Nanobody design against a KTSC domain-containing protein

The target was a KTSC domain-containing protein from Hyphomicrobiales, possibly a single domain of a longer chain. Its binding site combined a loop segment, a nearby strand and one face of a helix.

Target sequence: MSARAAIVGVALVAASGSLSAETVDVKYRGPVDLVKFECTGELDSSVVKRVCYNAEHSYMLIRLKQTWYHYCEIDQGTVDALLAAESKGRFYNSNIKDSGTGGKFGCRDKPVPEF

Starting nanobody: EVQLVESGGGVVQPGGSLRLSCAASGFTFSSFAMHWVRQAPGKGPEWVSSIMGNIKYALYADSVKGRFTISRDNSKNTLYLQMNSLRPEDTALYYCARTPSNYYFSEVSLNLFDYSSQGTLVTVSS

Predicted complex (target, then binder):
Amino acid sequence: MSARAAIVGVALVAASGSLSAETVDVKYRGPVDLVKFECTGELDSSVVKRVCYNAEHSYMLIRLKQTWYHYCEIDQGTVDALLAAESKGRFYNSNIKDSGTGGKFGCRDKPVPEF
Amino acid sequence: EVQLVESGGGVVQPGGSLRLSCAASGFTFSSFAMHWVRQAPGKGPEWVSSIMGNIKYALYADSVKGRFTISRDNSKNTLYLQMNSLRPEDTALYYCARTPSNYYFSEVSLNLFDYSSQGTLVTVSS
């Protein structure tokens, strides 16, 4: 939308509450702007409520109930499998969470994208 | 220049199937969520289905769940809609649409599409 001077094109439409200005507070990292992520809406799961993924950096944000966590060097295949799982909570606990993987996707010793 | 060109419409009997295609060019296809929209005669546009750019996440209108399947092939810059168990009320002009980059789904709204195709007619009648 290059019509910057267009009053009509403003944002009246773009002011929907789900647009790219959303920032979330990620545990052990702080605020992250979701503009660089591909995010789901609310998922039908008691635990895994939302997933955001940046494929370029293999970096995932995940909201578990009310808290956002981050995971690093996580391949898209694992994210796709999470989204396809019948029980997303069980899949997360077994295949992504540090205690279930021995820290395979933990960010502690991996580069964290600076966006 | 962004281009979206659809094909695959036609006339089919109730219970039949059709597969629509939407060829995309002029942008990095995998960076955008893509959508199918339909407009029945005498009615306003109705959102049908959406699919994320890279992650495997798709949404469907209640009226088409279980019968329609959205998919994409990012290597071919092509969006698809497989329509099975077609009913007369599925008769409509079908077009594909794009939302801006970095858009993420919390709800799909027709006024968020920045580009759309011209549409291909699907007629379901005996």
């Amino acid at each position: 939308m290059s019509a910057r001077a267009a009053i009509v094109g403003v944002a009246l439409v773009a002011a929907s509450g789900s647009l790219s200005a959303e920032t979330v507070d990620v545990k052990y990292r702080g605020p992250v702007d979701l503009v660089k992520f591909e995010c789901t809406g609310e998922l039908d799961s008691s635990v895994v409520k939302r997933v955001c993924y940046n494929a370029e950096h293999s970096y995932m944000l995940i909201r578990l109930k009310q808290t956002w966590y981050h995971y690093c060097e996580i391949d898209q295949g694992t994210v796709d499998a999470l989204l396809a799982a019948e029980s997303k909570g069980r899949f997360y606990n077994s295949n992504i969470k540090d205690s279930g993987t021995g820290g395979k996707f933990g960010c502690r010793d991996k580069p964290v994208p600076e966006f | 220049e962004v281009q979206l060109v659809e094909s695959g419409g036609g006339v089919v009997q109730p219970g039949g199937s059709l597969r629509l295609s939407c060829a995309a060019s002029g942008f990095t296809f995998s960076s955008f969520a893509m959508h199918w929209v339909r407009q029945a005669p005498g009615k306003g546009p109705e959102w049908v289905s959406s699919i994320m750019g890279n992650i495997k996440y798709a949404l469907y209108a209640d009226s088409v769940k279980g019968r329609f399947t959205i998919s994409r092939d990012n290597s071919k810059n092509t969006l698809y809609l497989q329509m099975n168990s077609l009913r007369p009320e599925d008769t409509a002009l079908y077009y594909c649409a794009r939302t801006p980059s970095n858009y993420y789904f919390s709800e799909v709204s027709l006024n968020l599409f920045d580009y759309s195709s011209q549409g291909t007619l699907v007629t379901v009648s005996s």

All structures and outcomes here were predicted by computation rather than measured, and real binding may differ. Numbering is sequential along each chain and follows no antibody scheme.

In the starting model, the binder's CDR2 loop used the backbone of G53, N54 and I55 to hydrogen-bond to target E38. Binder M52 lay against target E38 and C39, while binder I55 reached target Y53 on the strand and L83 on the helix. CDR3 met target L19, E22, V35 and C39. Each candidate was made from, and compared with, the best design so far, called the template.

1. The CDR2 mutation N54L was predicted to strengthen binding. Leucine kept the backbone hydrogen bonds to target E38 and Q76, so these did not need asparagine's polar side chain. Packing against E38 was lost at this position, and binder framework residue Q118 gained contact with target A3. These changes did not clearly explain the gain. The candidate became the template.

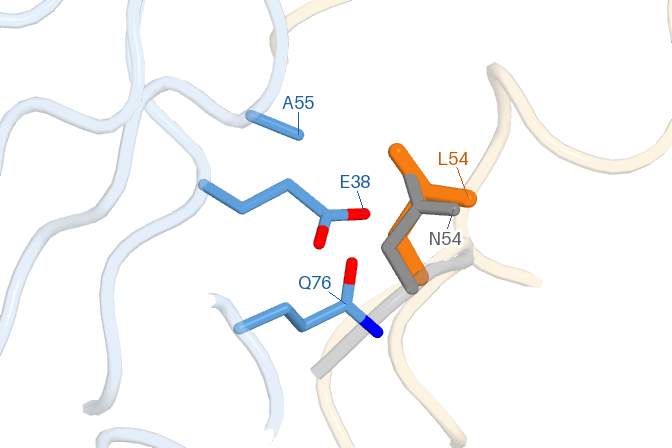
Binder mutation N54L beside target E38, A55 and Q76, with the old side chain gray, the new one orange and target residues blue. The close-ups each come from a single predicted structure, whose polar contacts are dashed; the text follows the consensus of the predictions, so the two can differ.

2. Combining L54I and Y57R in CDR2 with Y104R in CDR3 greatly reduced predicted binding. In the template, binder Y57 rested against target T40 and L43, and binder Y104 against target C39. The candidate could not be placed reliably on the target. Replacing aromatic rings with charged groups may have spoiled that packing, or the branched isoleucine may have disturbed the backbone bonds at position 54.

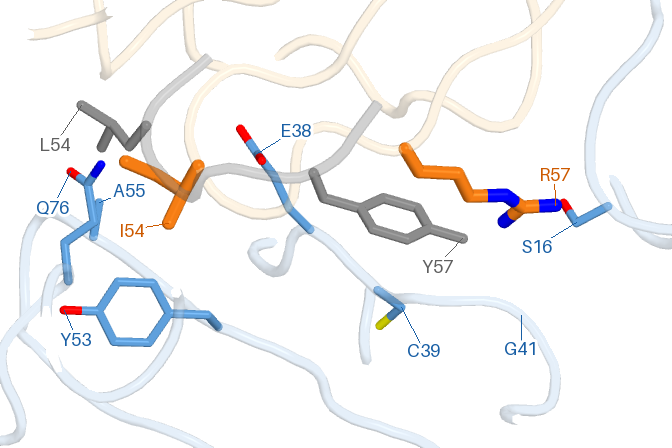
Binder mutations L54I and Y57R with target E38, C39, G41, Y53 and Q76.

3. With Y103F, F105I and D114L in CDR3, predicted binding was essentially unchanged. Binder F103 and I105 only grazed target L19 and C39, respectively. Binder L114 found a hydrophobic partner in target L12, but the pose moved, and binder Y115 and Q118 left target A5 and A3. Gains and losses may have cancelled, and the template was kept.

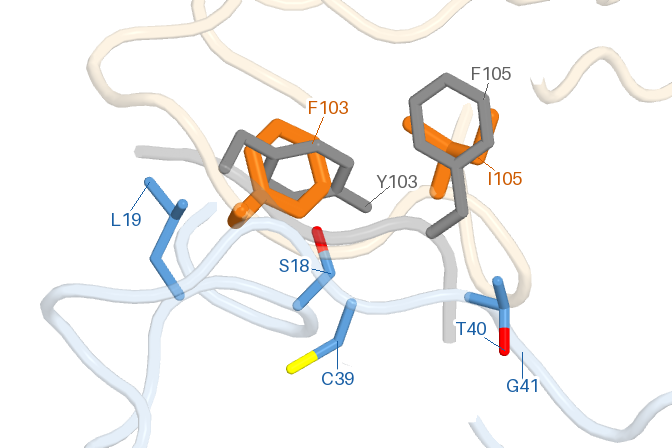
Binder mutations Y103F and F105I near target L19, C39 and G41.

4. Y57M in CDR2, together with Y103S and L110N in CDR3, was predicted to be very harmful. No dependable bound arrangement emerged. Of the replaced binder residues, only Y57 had steady contacts, with target T40 and L43. Losing its broad ring was therefore a plausible cause, although the other mutations could have altered the shape of CDR3.

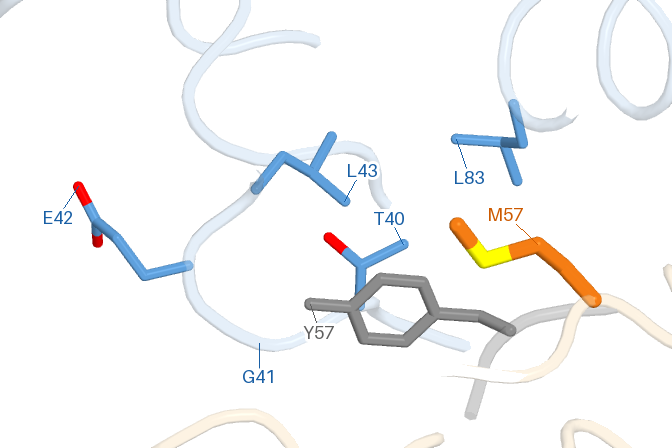
Binder mutation Y57M among target T40, G41, E42, L43 and L83.

5. N111D in CDR3 was predicted to be harmless, without offering a gain. Asparagine had only brushed target V8, and aspartate found no lasting partner. As the pose shifted, binder Y103 met target S20 and binder Q118 left target A3. This peripheral position seemed to tolerate a negative charge, but the mutation was not carried forward.

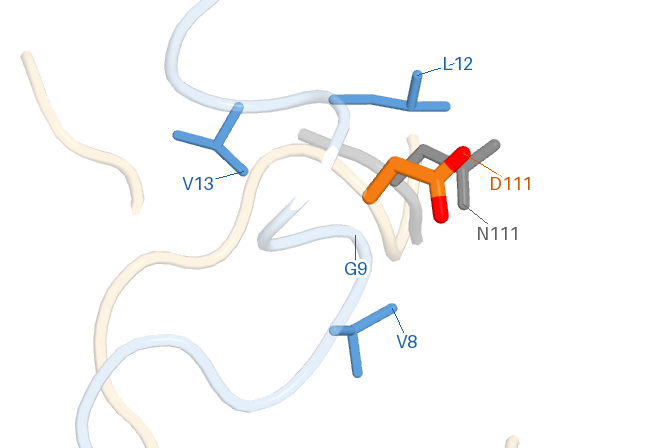
Binder mutation N111D near target V8, G9, L12 and V13.

6. The predicted effect of L112Y in CDR3 was neutral. Tyrosine preserved leucine's packing against target L19, and also lay against target G17 and hydrogen-bonded to its backbone. Binder Y103 reached L19 too, while binder Q118 lost target A3. The added contacts brought no evident net benefit, and the template stayed.

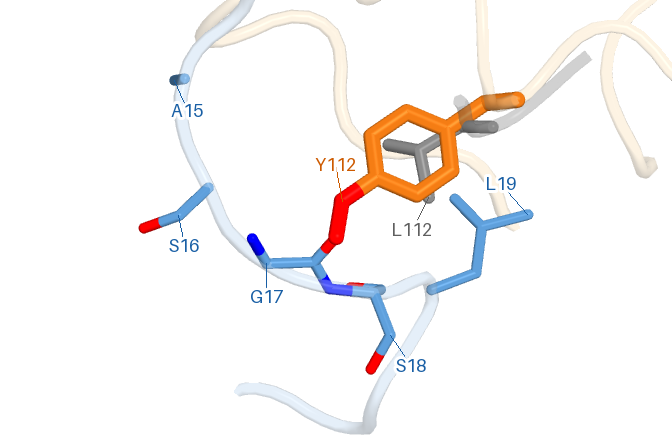
Binder mutation L112Y alongside target G17, S18 and L19.

7. F105L in CDR3 left predicted binding about the same. Phenylalanine had skimmed target G41, and leucine made similarly faint contact with target C39 and G41. The pose moved, again separating binder Q118 from target A3. The aromatic ring appeared dispensable, though the mutation was not adopted.

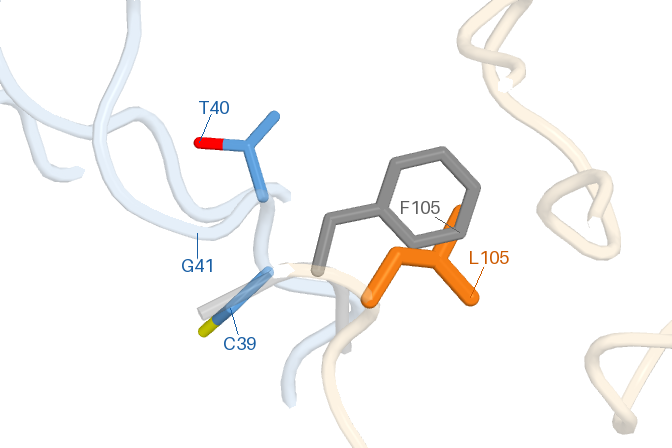
Binder mutation F105L next to target C39, T40 and G41.

8. M52F in CDR2 was predicted to weaken binding. Methionine had fitted against target E38 and C39, whereas the phenylalanine candidate had no trustworthy pose. A rigid ring may have been harder to accommodate than a flexible chain beside the backbone bonds to E38. The template retained M52.

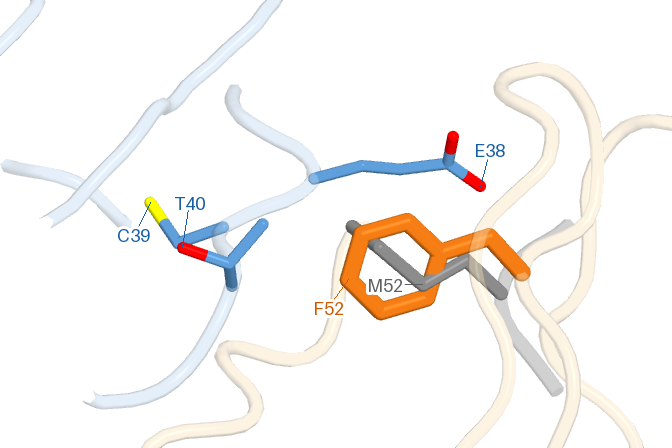
Binder mutation M52F with target E38, C39 and T40.

9. For L54P in CDR2, the predicted effect was strongly negative. Binder L54 had hydrogen-bonded through its backbone to target E38 and Q76, and with proline the model found no convincing complex. Proline lacks a backbone amide hydrogen and restricts the chain's geometry, so it probably disrupted bonding that both asparagine and leucine had supported.

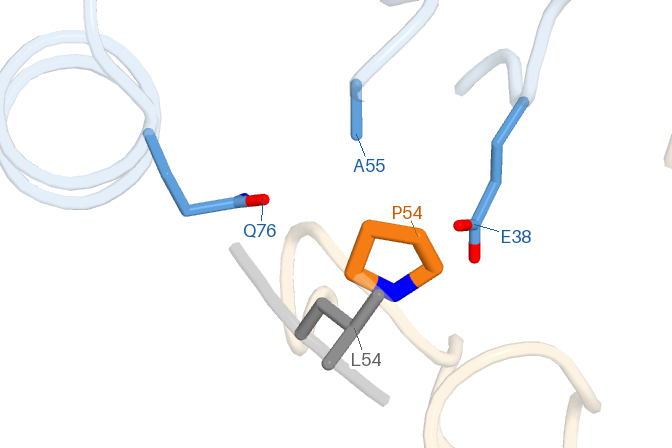
Binder mutation L54P beside target E38, A55 and Q76.

10. K56R in CDR2, with L112H and D114V in CDR3, was predicted to be harmful. Binder K56 had packed against target D80 and bonded to it through the backbone. Binder L112 had contacted target L19, while binder D114 lay loosely near target A6, I7 and V8. The new pose was too uncertain to interpret, and no single mutation could be blamed.

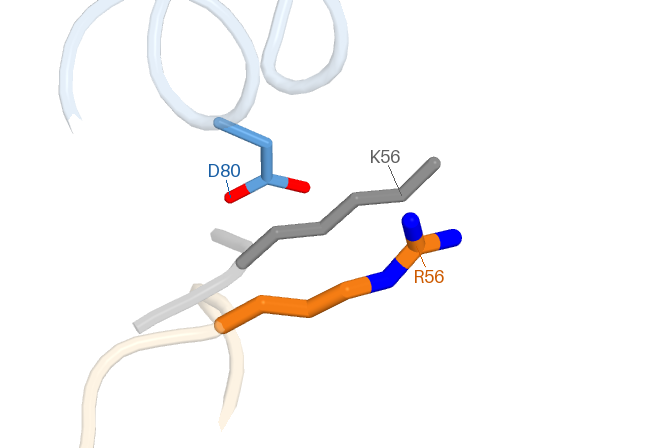
Binder mutation K56R next to target D80.

11. I55L in CDR2, with Y104L and F105R in CDR3, was predicted to strengthen binding greatly. Binder L55 kept isoleucine's backbone bond to target E38 and its contacts with target Y53, Q76 and L83, while adding packing against E38 and V79. Leucine branches farther from the backbone and may have suited this largely hydrophobic patch better. Position 104 exchanged packing against target C39 for a main-chain hydrogen bond with target G41, which binder R105 only grazed. In the shifted pose, binder M52 gained target T40 and binder Y57 gained target L83, while contacts with target A3 and A5 disappeared. The mutations' contributions could not be separated, and all three entered the template.

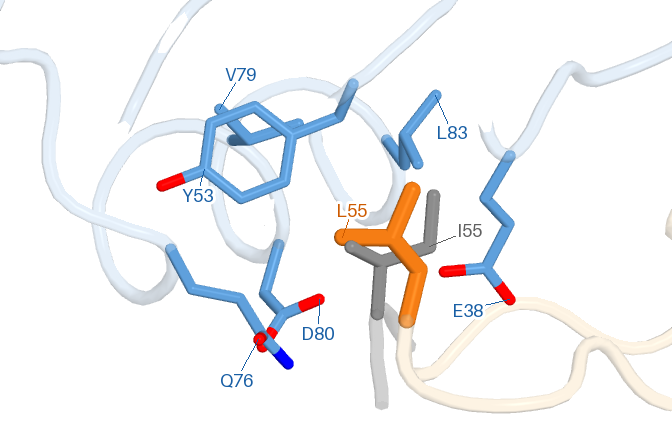
Binder mutation I55L among target E38, Y53, Q76, V79 and L83.

12. Y103I in CDR3 made no appreciable difference to predicted binding. Tyrosine in the new template leaned on target L19, whereas isoleucine settled against target C39 as the pose adjusted. One nonpolar contact apparently substituted for another, and the template was left alone.

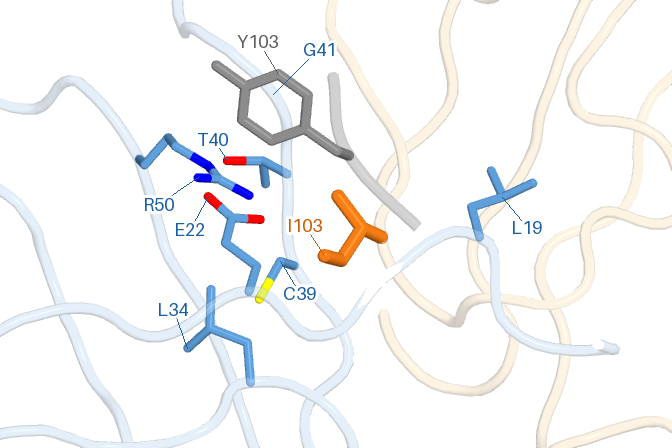
Binder mutation Y103I with target L19, E22, L34 and C39.

13. The CDR3 combination N102G, Y103I and L112Y had a neutral predicted effect. Glycine gave up asparagine's packing against target E38 but kept the main-chain hydrogen bond with target C39, which required no side chain. Position 103 again moved from target L19 to C39, and binder Y112 rested against target S18. The candidate did not replace the template.

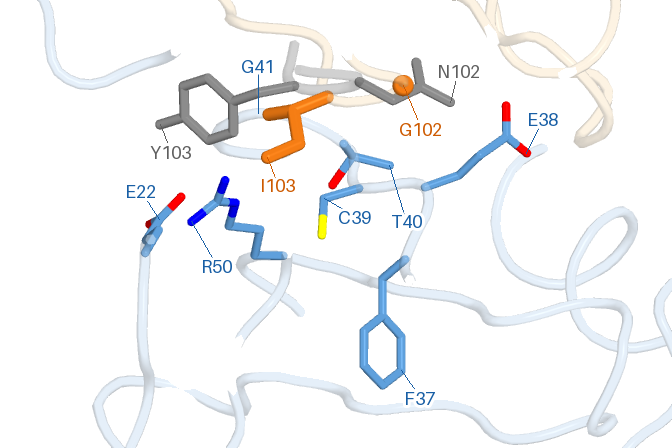
Binder mutations Y103I and N102G near target F37, E38, C39 and T40.

14. With Y103F, L104Y and F113I in CDR3, predicted binding was reduced. The restored binder Y104 packed against target E22 but lacked leucine's main-chain bond with target G41. Position 103 lost its packing against target L19, and binder N102 its packing against target E38. Position 113 had no stable target contact before or after. The loop may have sat less well along the target, though the responsible mutation was not isolated.

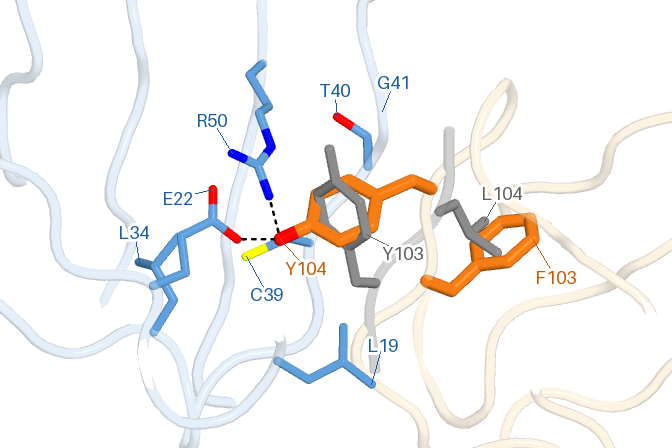
Binder mutations L104Y and Y103F with target L19, E22, C39 and G41.

15. M52F in CDR2, with N102Y and L104I in CDR3, had a negative predicted effect. Binder F52 kept methionine's partners, and binder I104 formed main-chain bonds with target C39 and G41. However, binder Y102 lay against target V35 without its former bond to C39, and binder L55 lost packing against target E38 and L83. The bulkier rings may have displaced the loops, consistent with the earlier result for M52F alone.

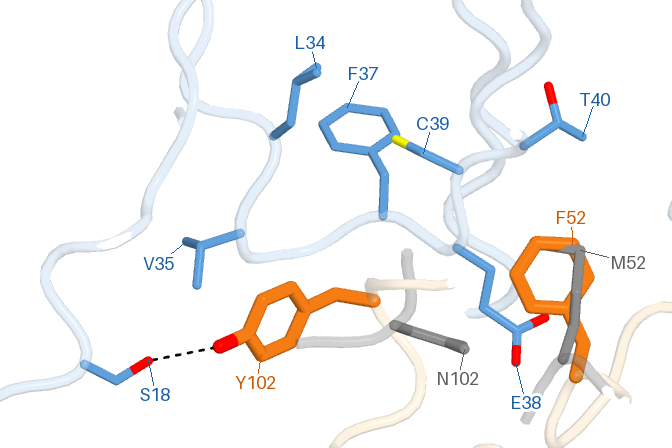
Binder mutations N102Y and M52F beside target V35, E38, C39 and T40.

16. With M52L in CDR2, plus N102G and Y103I in CDR3, predicted binding was improved. Binder L52 retained contact with target E38, C39 and T40, binder G102 kept the main-chain bond with C39, and binder I103 nestled against target L34 and C39. As the pose shifted, the backbone of binder L104 traded target G41 for R50, and binder R105 formed a salt bridge with target E22. Packing against target E38 passed from binder L55 to L54, and binder Y57 left target L83. N102G and Y103I had been neutral alongside L112Y, which suggested a role for M52L without isolating it. All three mutations were kept.

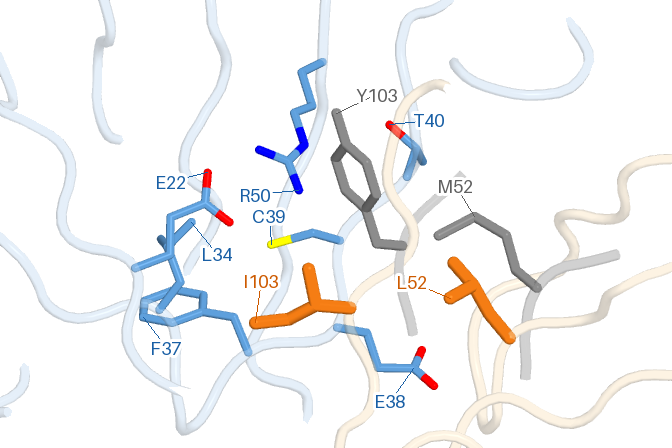
Binder mutations Y103I and M52L with target L34, E38, C39 and T40.

Candidate 16 was the best design overall, with predicted binding much stronger than at the start. It carried M52L, N54L, I55L, N102G, Y103I, Y104L and F105R.

Final nanobody: EVQLVESGGGVVQPGGSLRLSCAASGFTFSSFAMHWVRQAPGKGPEWVSSILGLLKYALYADSVKGRFTISRDNSKNTLYLQMNSLRPEDTALYYCARTPSGILRSEVSLNLFDYSSQGTLVTVSS

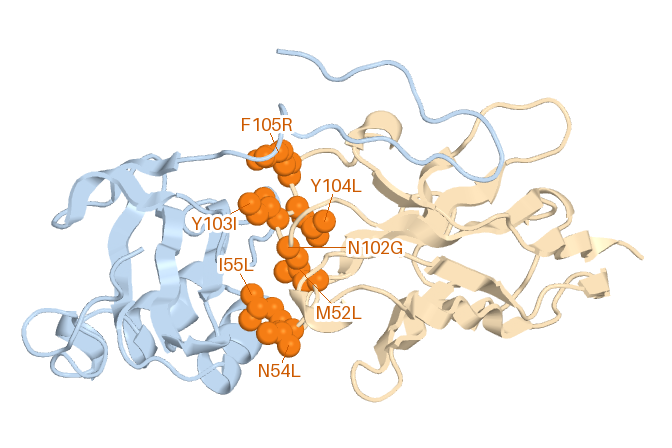
The whole final complex, with the target pale blue, the binder pale orange and side chains that differ from the start shown as orange spheres.

The predictions favored a binder that gripped the target loop around E38 and C39 with its backbone. Binder positions 53 to 55 hydrogen-bonded to E38, and positions 102 and 104 paired with the main chain of C39. On the helix, target Q76 and D80 were held by the backbone of binder L54 and K56, respectively.

Around those bonds, the favored side chains were mostly nonpolar and moderate in size. In CDR2 this meant leucine at 52 and 54, leucine at 55 facing target Y53, V79 and L83, and the original tyrosine at 57 over target T40 and L43. The favored CDR3 had glycine at 102, aliphatic residues at 103 and 104, and arginine at 105, which reached target E22 and the backbone of target L19 despite lying near the like charge of target R50. Apart from N54L, these substitutions improved predicted binding only as parts of combinations.

The predictions argued most directly against proline at binder position 54 and phenylalanine at 52. Replacing Y57 or placing tyrosine at 102 also looked unfavorable, although each was tried only with other mutations. Extra contacts from binder positions 112 and 114 to the target's N-terminal stretch brought no predicted advantage.